# Designing a minibinder against a DUF2294 family protein

The binder covered a mostly helical surface on its target, a DUF2294 family protein from Alphaproteobacteria. The site combined a leucine-rich patch, an acidic rim and the chain's C-terminal tail. Every structure and outcome here was computed, and none was measured.

Target sequence: MSREAETLTRKLNSAARDIVEAIDGDLQRDLEKRFTAGEGNVYTLYLIEDRARRLPKLIERRYKSERLVRGRVDAYVRLFERLLDTFAETPQGDQLVDASLASESGKLYLLLAQASGRISPQ

Starting binder, 93 residues: MVAYAFPLKDADGWLLVFVYRHRRRFTFVFMDRDLNPVVASVTAEEDSTVEVDDKNVTVEVRVLSVEGDTVRVRVRVTADGKTVTEELEVRLP

Backbone model:
């Protein structure tokens, strides 16, 4: 994995944390302790787990009305697309693209991209 | 990268298509109502095909034709015993 891809992954973890802060107004102390201790994906999991299922509808609505939410969702989406572009430019990166889309970060990307209208029905 | 989304109501889900220009490649993502992705990729060449099975979901993709920048594909999704087939036109960027 290239150094750029490692950097983008860390940025994605932070961008997920920013989205949680924007929609909840606060960060849960147990999640923040785990994040600080090195569990980089804790906020990604928070957003995609079953108990957070109503978050796609919440994000869809708040994306339209709140500049802060819109900006943080857009940042995650752009970072993930940059990760995909990085792998697509890498020799034999096709499996990395597929794996990224199937990952937890990919599930969040797909949810946010649909909720924000980045991916529109044809 | 260019992305398209197609609702597949009969399969209770969504089909997302990602197109990478310099790879001439499509990545198809079927997402069920629980947002579990099944990822299948195919080269933008006539008669290219891929099939991916993940538990109760099968995604099959076949490139039907390539005419300039326009690629026609057939996507078949079998989920929970139901089969949905769509023919799509996708433009290479």
């Amino acid at each position: 994995m290239s150094r750029e891809a490692e950097t983008l992954t860390r940025k994605l973890n932070s961008a997920a944390r920013d989205i949680v802060e924007a929609i909840d107004g606060d960060l849960q102390r147990d999640l923040e302790k785990r994040f600080t201790a090195g569990e980089g994906n804790v906020y990604t999991l928070y957003l995609i787990e079953d108990r957070a299922r109503r978050l796609p509808k919440l994000i869809e609505r708040r994306y339209k009305s709140e500049r802060l939410v819109r900006g943080r969702v857009d940042a995650y989406v752009r970072l993930f697309e940059r990760l995909l572009d990085t792998f697509a430019e890498t020799p034999q990166g096709d499996q990395l693209v597929d794996a990224s889309l199937a990952s937890e970060s990919g599930k969040l990307y797909l949810l946010l991209a649909q909720a924000s209208g980045r991916i529109s029905p044809q | 990268m260019v992305a398209y989304a197609f609702p597949l109501k009969d399969a209770d889900g969504w089909l997302l298509v990602f197109v990478y220009r310099h790879r001439r490649r499509f990545t198809f993502v079927f997402m069920d109502r629980d947002l579990n992705p099944v990822v299948a990729s195919v080269t933008a060449e006539e008669d290219s095909t891929v099939e991916v099975d993940d538990k109760n979901v099968t995604v099959e993709v076949r490139v039907l034709s390539v005419e300039g920048d326009t690629v026609r594909v057939r996507v078949r999704v079998t989920a929970d015993g139901k089969t949905v087939t769509e023919e799509l036109e996708v433009r290479l960027p």

The binder laid four strands across this site. Its Leu16 and Phe18 rested on target Leu110 and Ile119, its first strand paired with the target's tail, and its Arg23, Arg25 and Ser41 met the rim around target Asp94 and Asp98. A script chose the replacements, making each mutant from the best design so far, the current lead.

## Leu16Glu, Thr27Ala and Val29Thr

This mutant scored below the starting design, and the model could not place it reliably. Binder Leu16 had covered target Leu110 and Ile119, while binder Thr27 and, faintly, Val29 had touched target Leu101. Adding charge and removing nonpolar surface probably suited this greasy patch poorly, though no single replacement could be blamed.

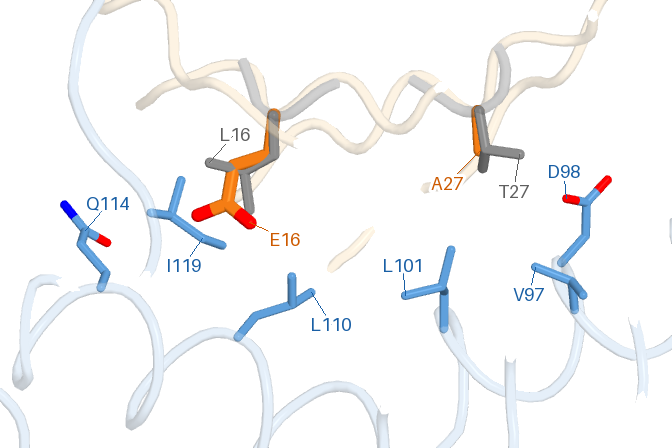
Leu16Glu and Thr27Ala near target Leu101, Leu110 and Ile119, with old side chains gray, new ones orange and target residues blue. In every panel, a dashed line is a polar contact in that particular model; the description keeps to bonds found in a majority of the models.

## Ser41Asp

Ser41Asp was expected to hurt. The binder's serine had hydrogen-bonded to target Asp98, and with aspartate no dependable complex emerged. A larger side chain, and an acidic one, may have been a poor partner for that carboxylate.

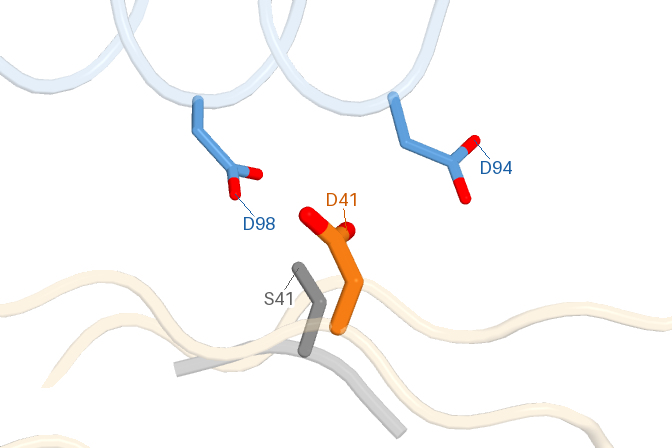
Ser41Asp beside target Asp94 and Asp98.

## Ala5Val

Ala5Val scored about level with the current lead and was not kept. Binder Ala5 had made backbone hydrogen bonds to target Ser120 and Gln122, whereas valine lay against target Ile119, Ser120 and Pro121. The exchange apparently brought no net gain.

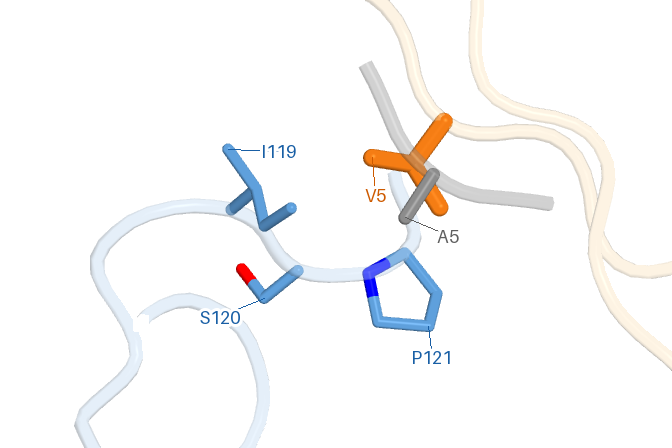
Ala5Val with target Ile119, Ser120 and Pro121.

## Ala5Arg, Phe6Tyr and Tyr20Phe

By the model, this mutant was far more likely to bind, and it became the current lead. Binder Arg5 kept the backbone pairing and added packing against target Gln114 and Pro121, although binder Trp14 eased away from that glutamine. Binder Tyr6 sat on target Gln122 as phenylalanine had.

In a binder loop, Phe20 retained target Ala88 and Val97 and also reached target Leu84. Both arginine's reach and the less polar ring could have helped, but their shares were not separated.

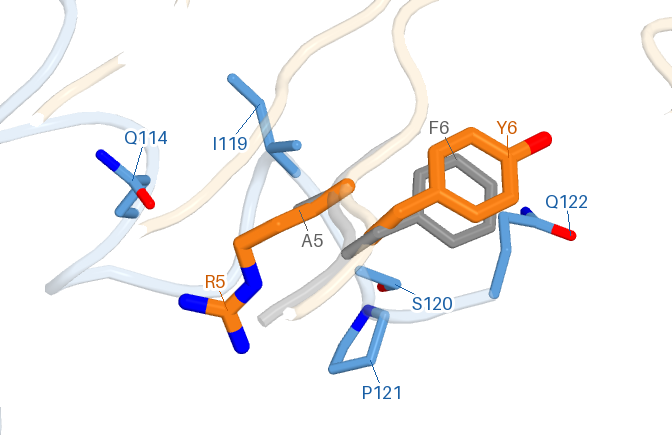
Ala5Arg and Phe6Tyr with target Gln114, Ser120, Pro121 and Gln122.

## Arg23Ile

Isoleucine at this loop position scored below the new lead. Binder Arg23 had formed a salt bridge with target Asp94 and hydrogen bonds to the backbone of target Ala88 and Thr90. Isoleucine kept only the packing on Ala88, suggesting that the polar contacts mattered.

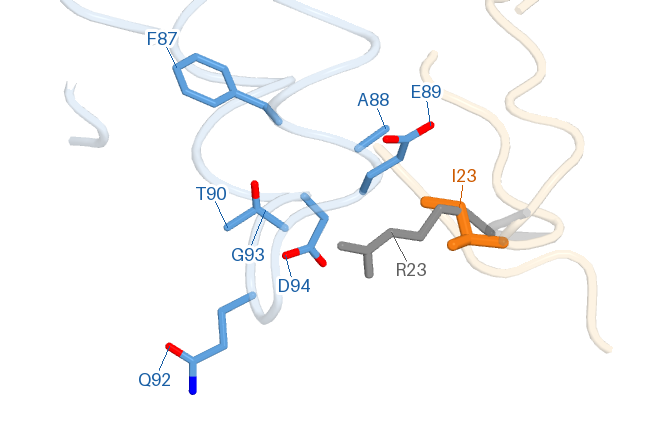
Arg23Ile near target Ala88, Thr90 and Asp94.

## Ser41Asn

Ser41Asn was expected to hurt badly. The hydrogen bond to target Asp98 survived, but binder Leu16, Asp34 and Val39 lost their contacts with target Gln114, Arg53 and Ala102, respectively. Since neutral asparagine and acidic aspartate both fared poorly, limited room seemed a better shared explanation than charge.

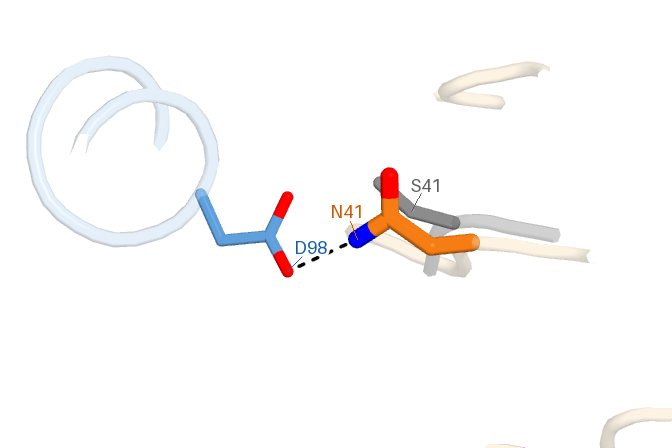
Ser41Asn beside target Asp98.

## Met1Arg, Trp14His and Ser41Lys

These replacements scored far below the current lead and left the binding mode uncertain. Binder Met1 had lain across target Glu81, Leu84 and Asp85, while binder Trp14 had only grazed target Gln114. Lysine might have complemented target Asp98, but it was again larger than the serine it replaced. Its effect could not be separated from the others.

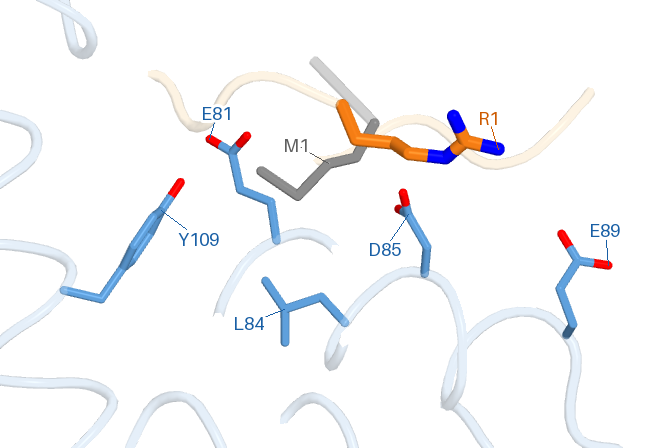
Met1Arg with target Glu81, Leu84 and Asp85.

## Glu46Pro

The prediction was essentially unchanged by Glu46Pro, which was not carried forward. Neither residue made lasting contact with the target, and this binder loop apparently tolerated proline's restricted backbone.

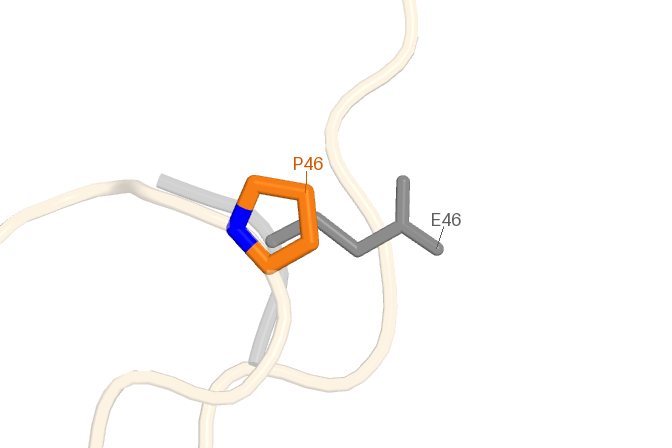
Glu46Pro, with no target residue near enough to draw.

## Tyr6Pro, Asp12Glu and Asp54Arg

The model rated this mutant much less likely to bind and found no convincing placement for it. Of the three binder residues, only Tyr6 had steadily touched the target, at Gln122. Proline lacks a backbone NH and may have distorted the strand that paired with the tail, though the other replacements could also have disturbed the fold.

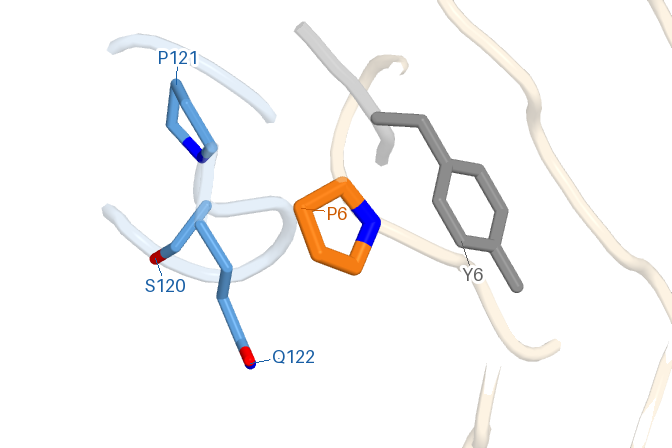
Tyr6Pro alongside target Ser120, Pro121 and Gln122.

## Arg5Asp, Met31Glu and Asp34Trp

Together, these were expected to hurt. Binder Asp5 kept the backbone pairing but traded target Gln114 and Pro121 for Ile119. Binder Glu31 put a charge against target Leu110, where methionine had been, and binder Trp34 merely brushed target Arg53, the aspartate's salt-bridge partner. Any of these could have contributed.

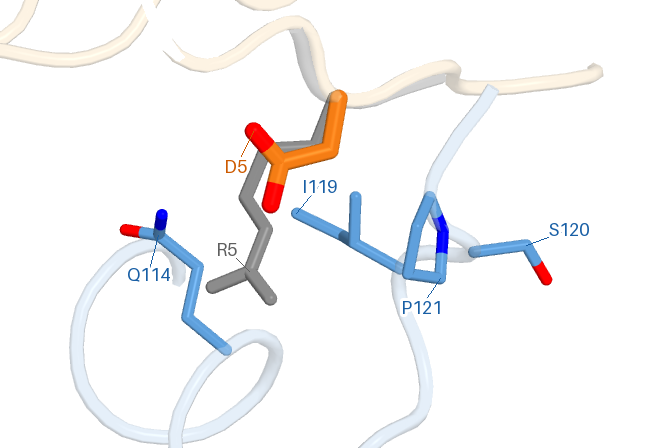
Arg5Asp with target Gln114, Ile119 and Pro121.

## Met1Gln, Arg5Ser and Phe18Leu

This combination scored far below the current lead, and the binder shifted on the target. Binder Phe18 had nestled among target Leu101, Tyr109 and Leu110, but leucine only skimmed target Leu110 and Ile119. Binder Gln1 hardly reached target Asp85, and binder Ser5 offered a hydrogen bond to the backbone of target Ser120 in place of the earlier pairing and packing. Several anchors seemed to have loosened at once.

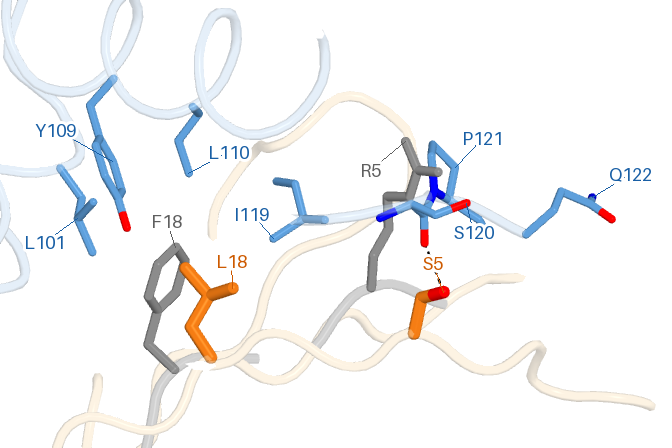
Arg5Ser and Phe18Leu with target Leu101, Tyr109, Leu110 and Ser120.

## Arg23Leu

With leucine here, the binder was less likely to bind, by the model. Like isoleucine, it touched target Ala88 but supplied neither the hydrogen bonds to the target's backbone nor the salt bridge to target Asp94. Two nonpolar shapes had now pointed to the value of arginine's charged end.

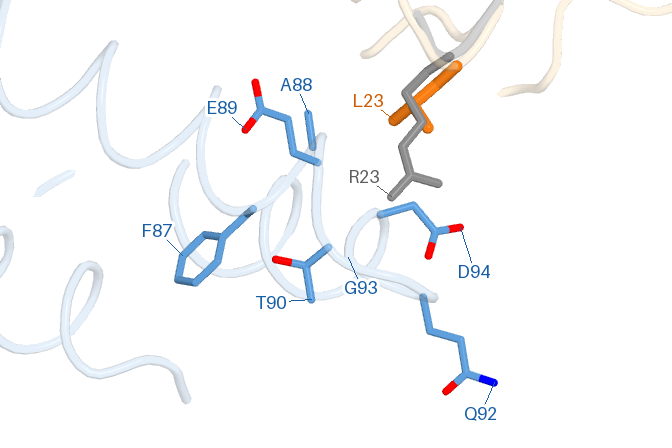
Arg23Leu near target Ala88, Thr90 and Asp94.

## Tyr4Phe, Trp14Asp and Leu16Tyr

This mutant scored far below the current lead, with no trustworthy arrangement of the complex. Binder Tyr4 had rested on target Gln122, and binder Leu16 on target Gln114 and Ile119. Binder Trp14 had little target contact, but aspartate generally favors strands poorly and might have unsettled the sheet. The result alone did not identify a cause.

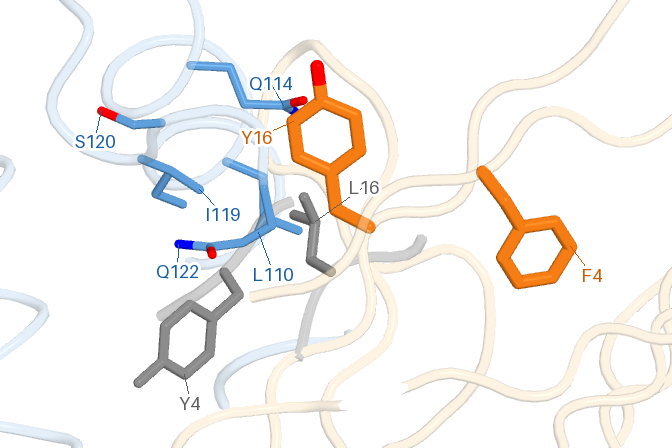
Leu16Tyr and Tyr4Phe laid onto the earlier design's pose, with target Leu110, Gln114, Ile119 and Gln122.

## Phe18Glu

On its own, Phe18Glu was expected to hurt severely. The ring's packing against target Leu101, Tyr109 and Leu110 gave way to glancing contacts, and binder Arg5 lost its backbone pairing with the tail. New contacts from binder Phe20 and His22 evidently did not compensate. The ring probably anchored the sheet in a patch ill suited to a carboxylate.

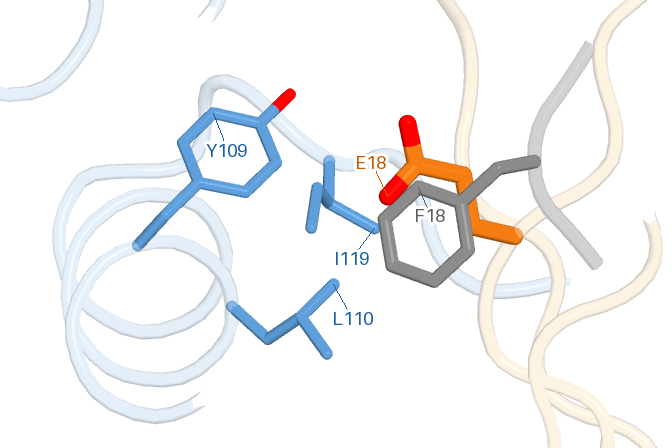
Phe18Glu, with the old binder laid onto the new pose near target Tyr109, Leu110 and Ile119.

## Tyr6His

Histidine scored about the same as tyrosine, so the current lead stayed. Binder position 6 lost its steady contact with target Gln122, and binder Leu16 came off target Ile119. Ring packing at the very end of the tail therefore looked dispensable.

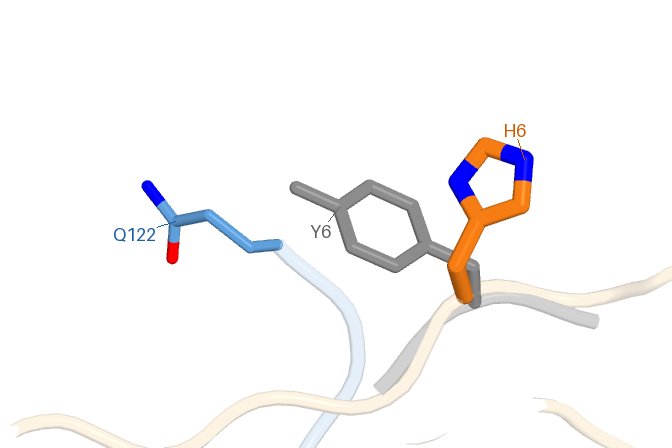
Tyr6His beside target Gln122.

## Phe20Glu

The model judged Phe20Glu less likely to bind. The binder gave up ring contacts with target Leu84, Ala88 and Val97 and placed a negative charge near target Asp94. Lost packing and repulsion plausibly outweighed a new hydrogen bond from binder Arg25 to that aspartate's backbone.

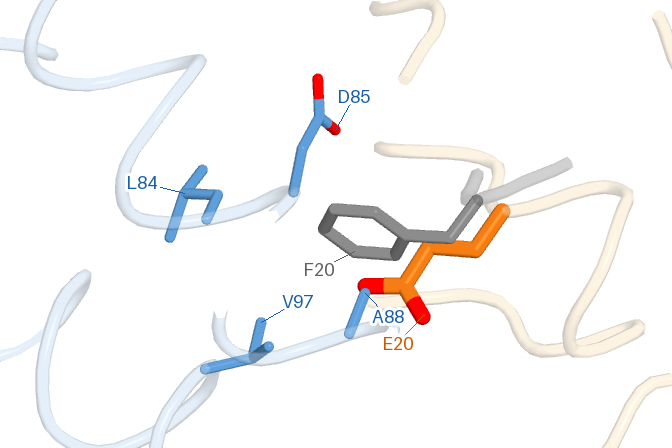
Phe20Glu with target Leu84, Ala88 and Val97.

## Arg23Lys

Arg23Lys was expected neither to help nor to hurt, and arginine was retained. Lysine preserved the salt bridge to target Asp94 without the contacts to target Ala88 and Thr90. Set beside the isoleucine and leucine mutants, this suggested that positive charge was the main requirement here.

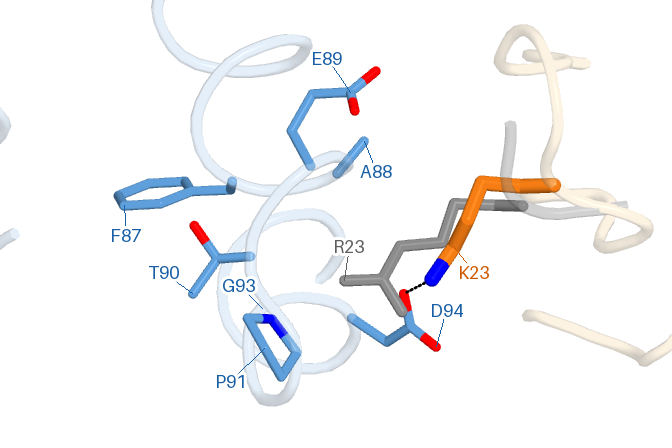
Arg23Lys near target Ala88, Thr90 and Asp94.

## Leu16Tyr

Alone, Leu16Tyr scored above the current lead and was carried forward. Leucine had leaned on target Gln114 and Ile119; tyrosine covered target Leu110 and Ile119 and hydrogen-bonded to Gln114. A ring with a polar tip seemed to suit this border of the patch, even though contacts with target Arg53 and Lys107 were lost elsewhere.

The earlier mutant containing Leu16Tyr thus probably suffered from Tyr4Phe, Trp14Asp or the combination. A useful replacement had been masked by its company.

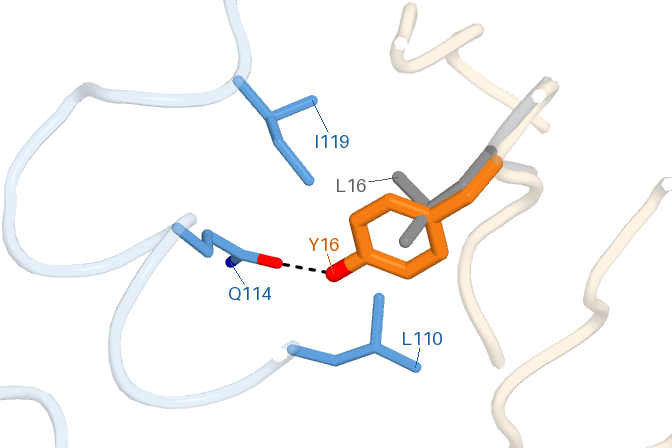
Leu16Tyr with target Leu110, Gln114 and Ile119.

## Asp10Glu

Asp10Glu was expected to help, and this mutant became the current lead. Neither side chain in this binder loop touched the target consistently, so the contacts did not explain the gain.

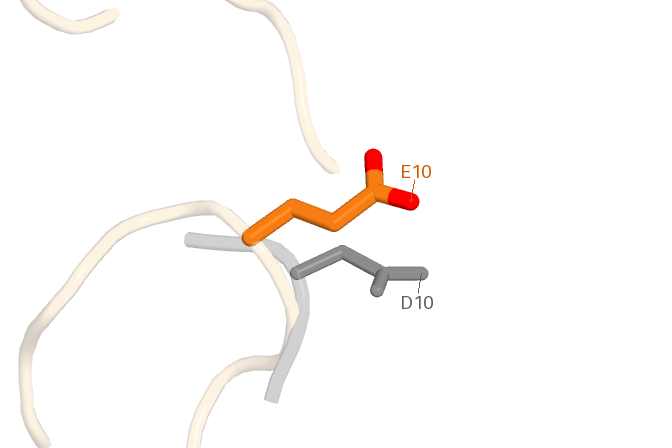
Asp10Glu, with no target residue near enough to draw.

## The resulting design

The best design overall carried Ala5Arg, Phe6Tyr, Asp10Glu, Leu16Tyr and Tyr20Phe. It scored far above the start, and its interface was predicted with confidence.

Final binder: MVAYRYPLKEADGWLYVFVFRHRRRFTFVFMDRDLNPVVASVTAEEDSTVEVDDKNVTVEVRVLSVEGDTVRVRVRVTADGKTVTEELEVRLP

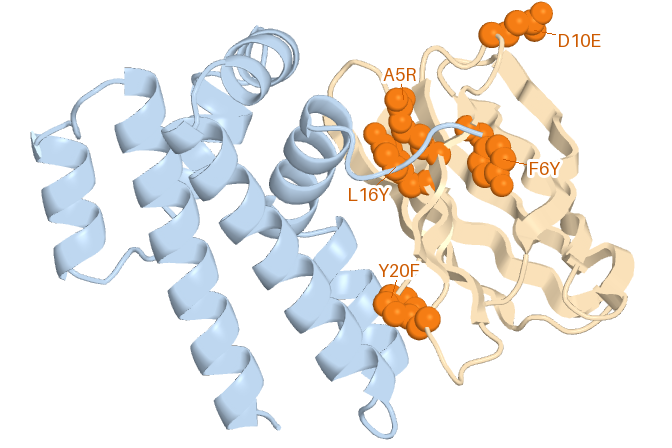
The whole final complex, with the target pale blue, the binder pale orange and side chains that differ from the start as orange spheres.

## What this target wants from a binder

The predictions favored an aromatic center: binder Phe18 against target Leu101, Tyr109 and Leu110, and binder Phe20 against target Leu84, Ala88 and Val97. At binder position 16 they preferred tyrosine, which covered nonpolar surface while hydrogen-bonding to target Gln114.

Along the acidic rim, they favored arginine or lysine at binder position 23 for target Asp94, and a small serine at binder position 41 for target Asp98. At the tail, the best design paired its backbone with target Ser120 and Gln122 through binder Arg5, though that arginine's own benefit was never isolated. Binder position 6 accepted histidine as readily as tyrosine.

The predictions argued against acidic residues facing the hydrophobic patch, nonpolar replacements at binder position 23, larger side chains at binder position 41 and, less certainly, proline in the strand that paired with the target's tail.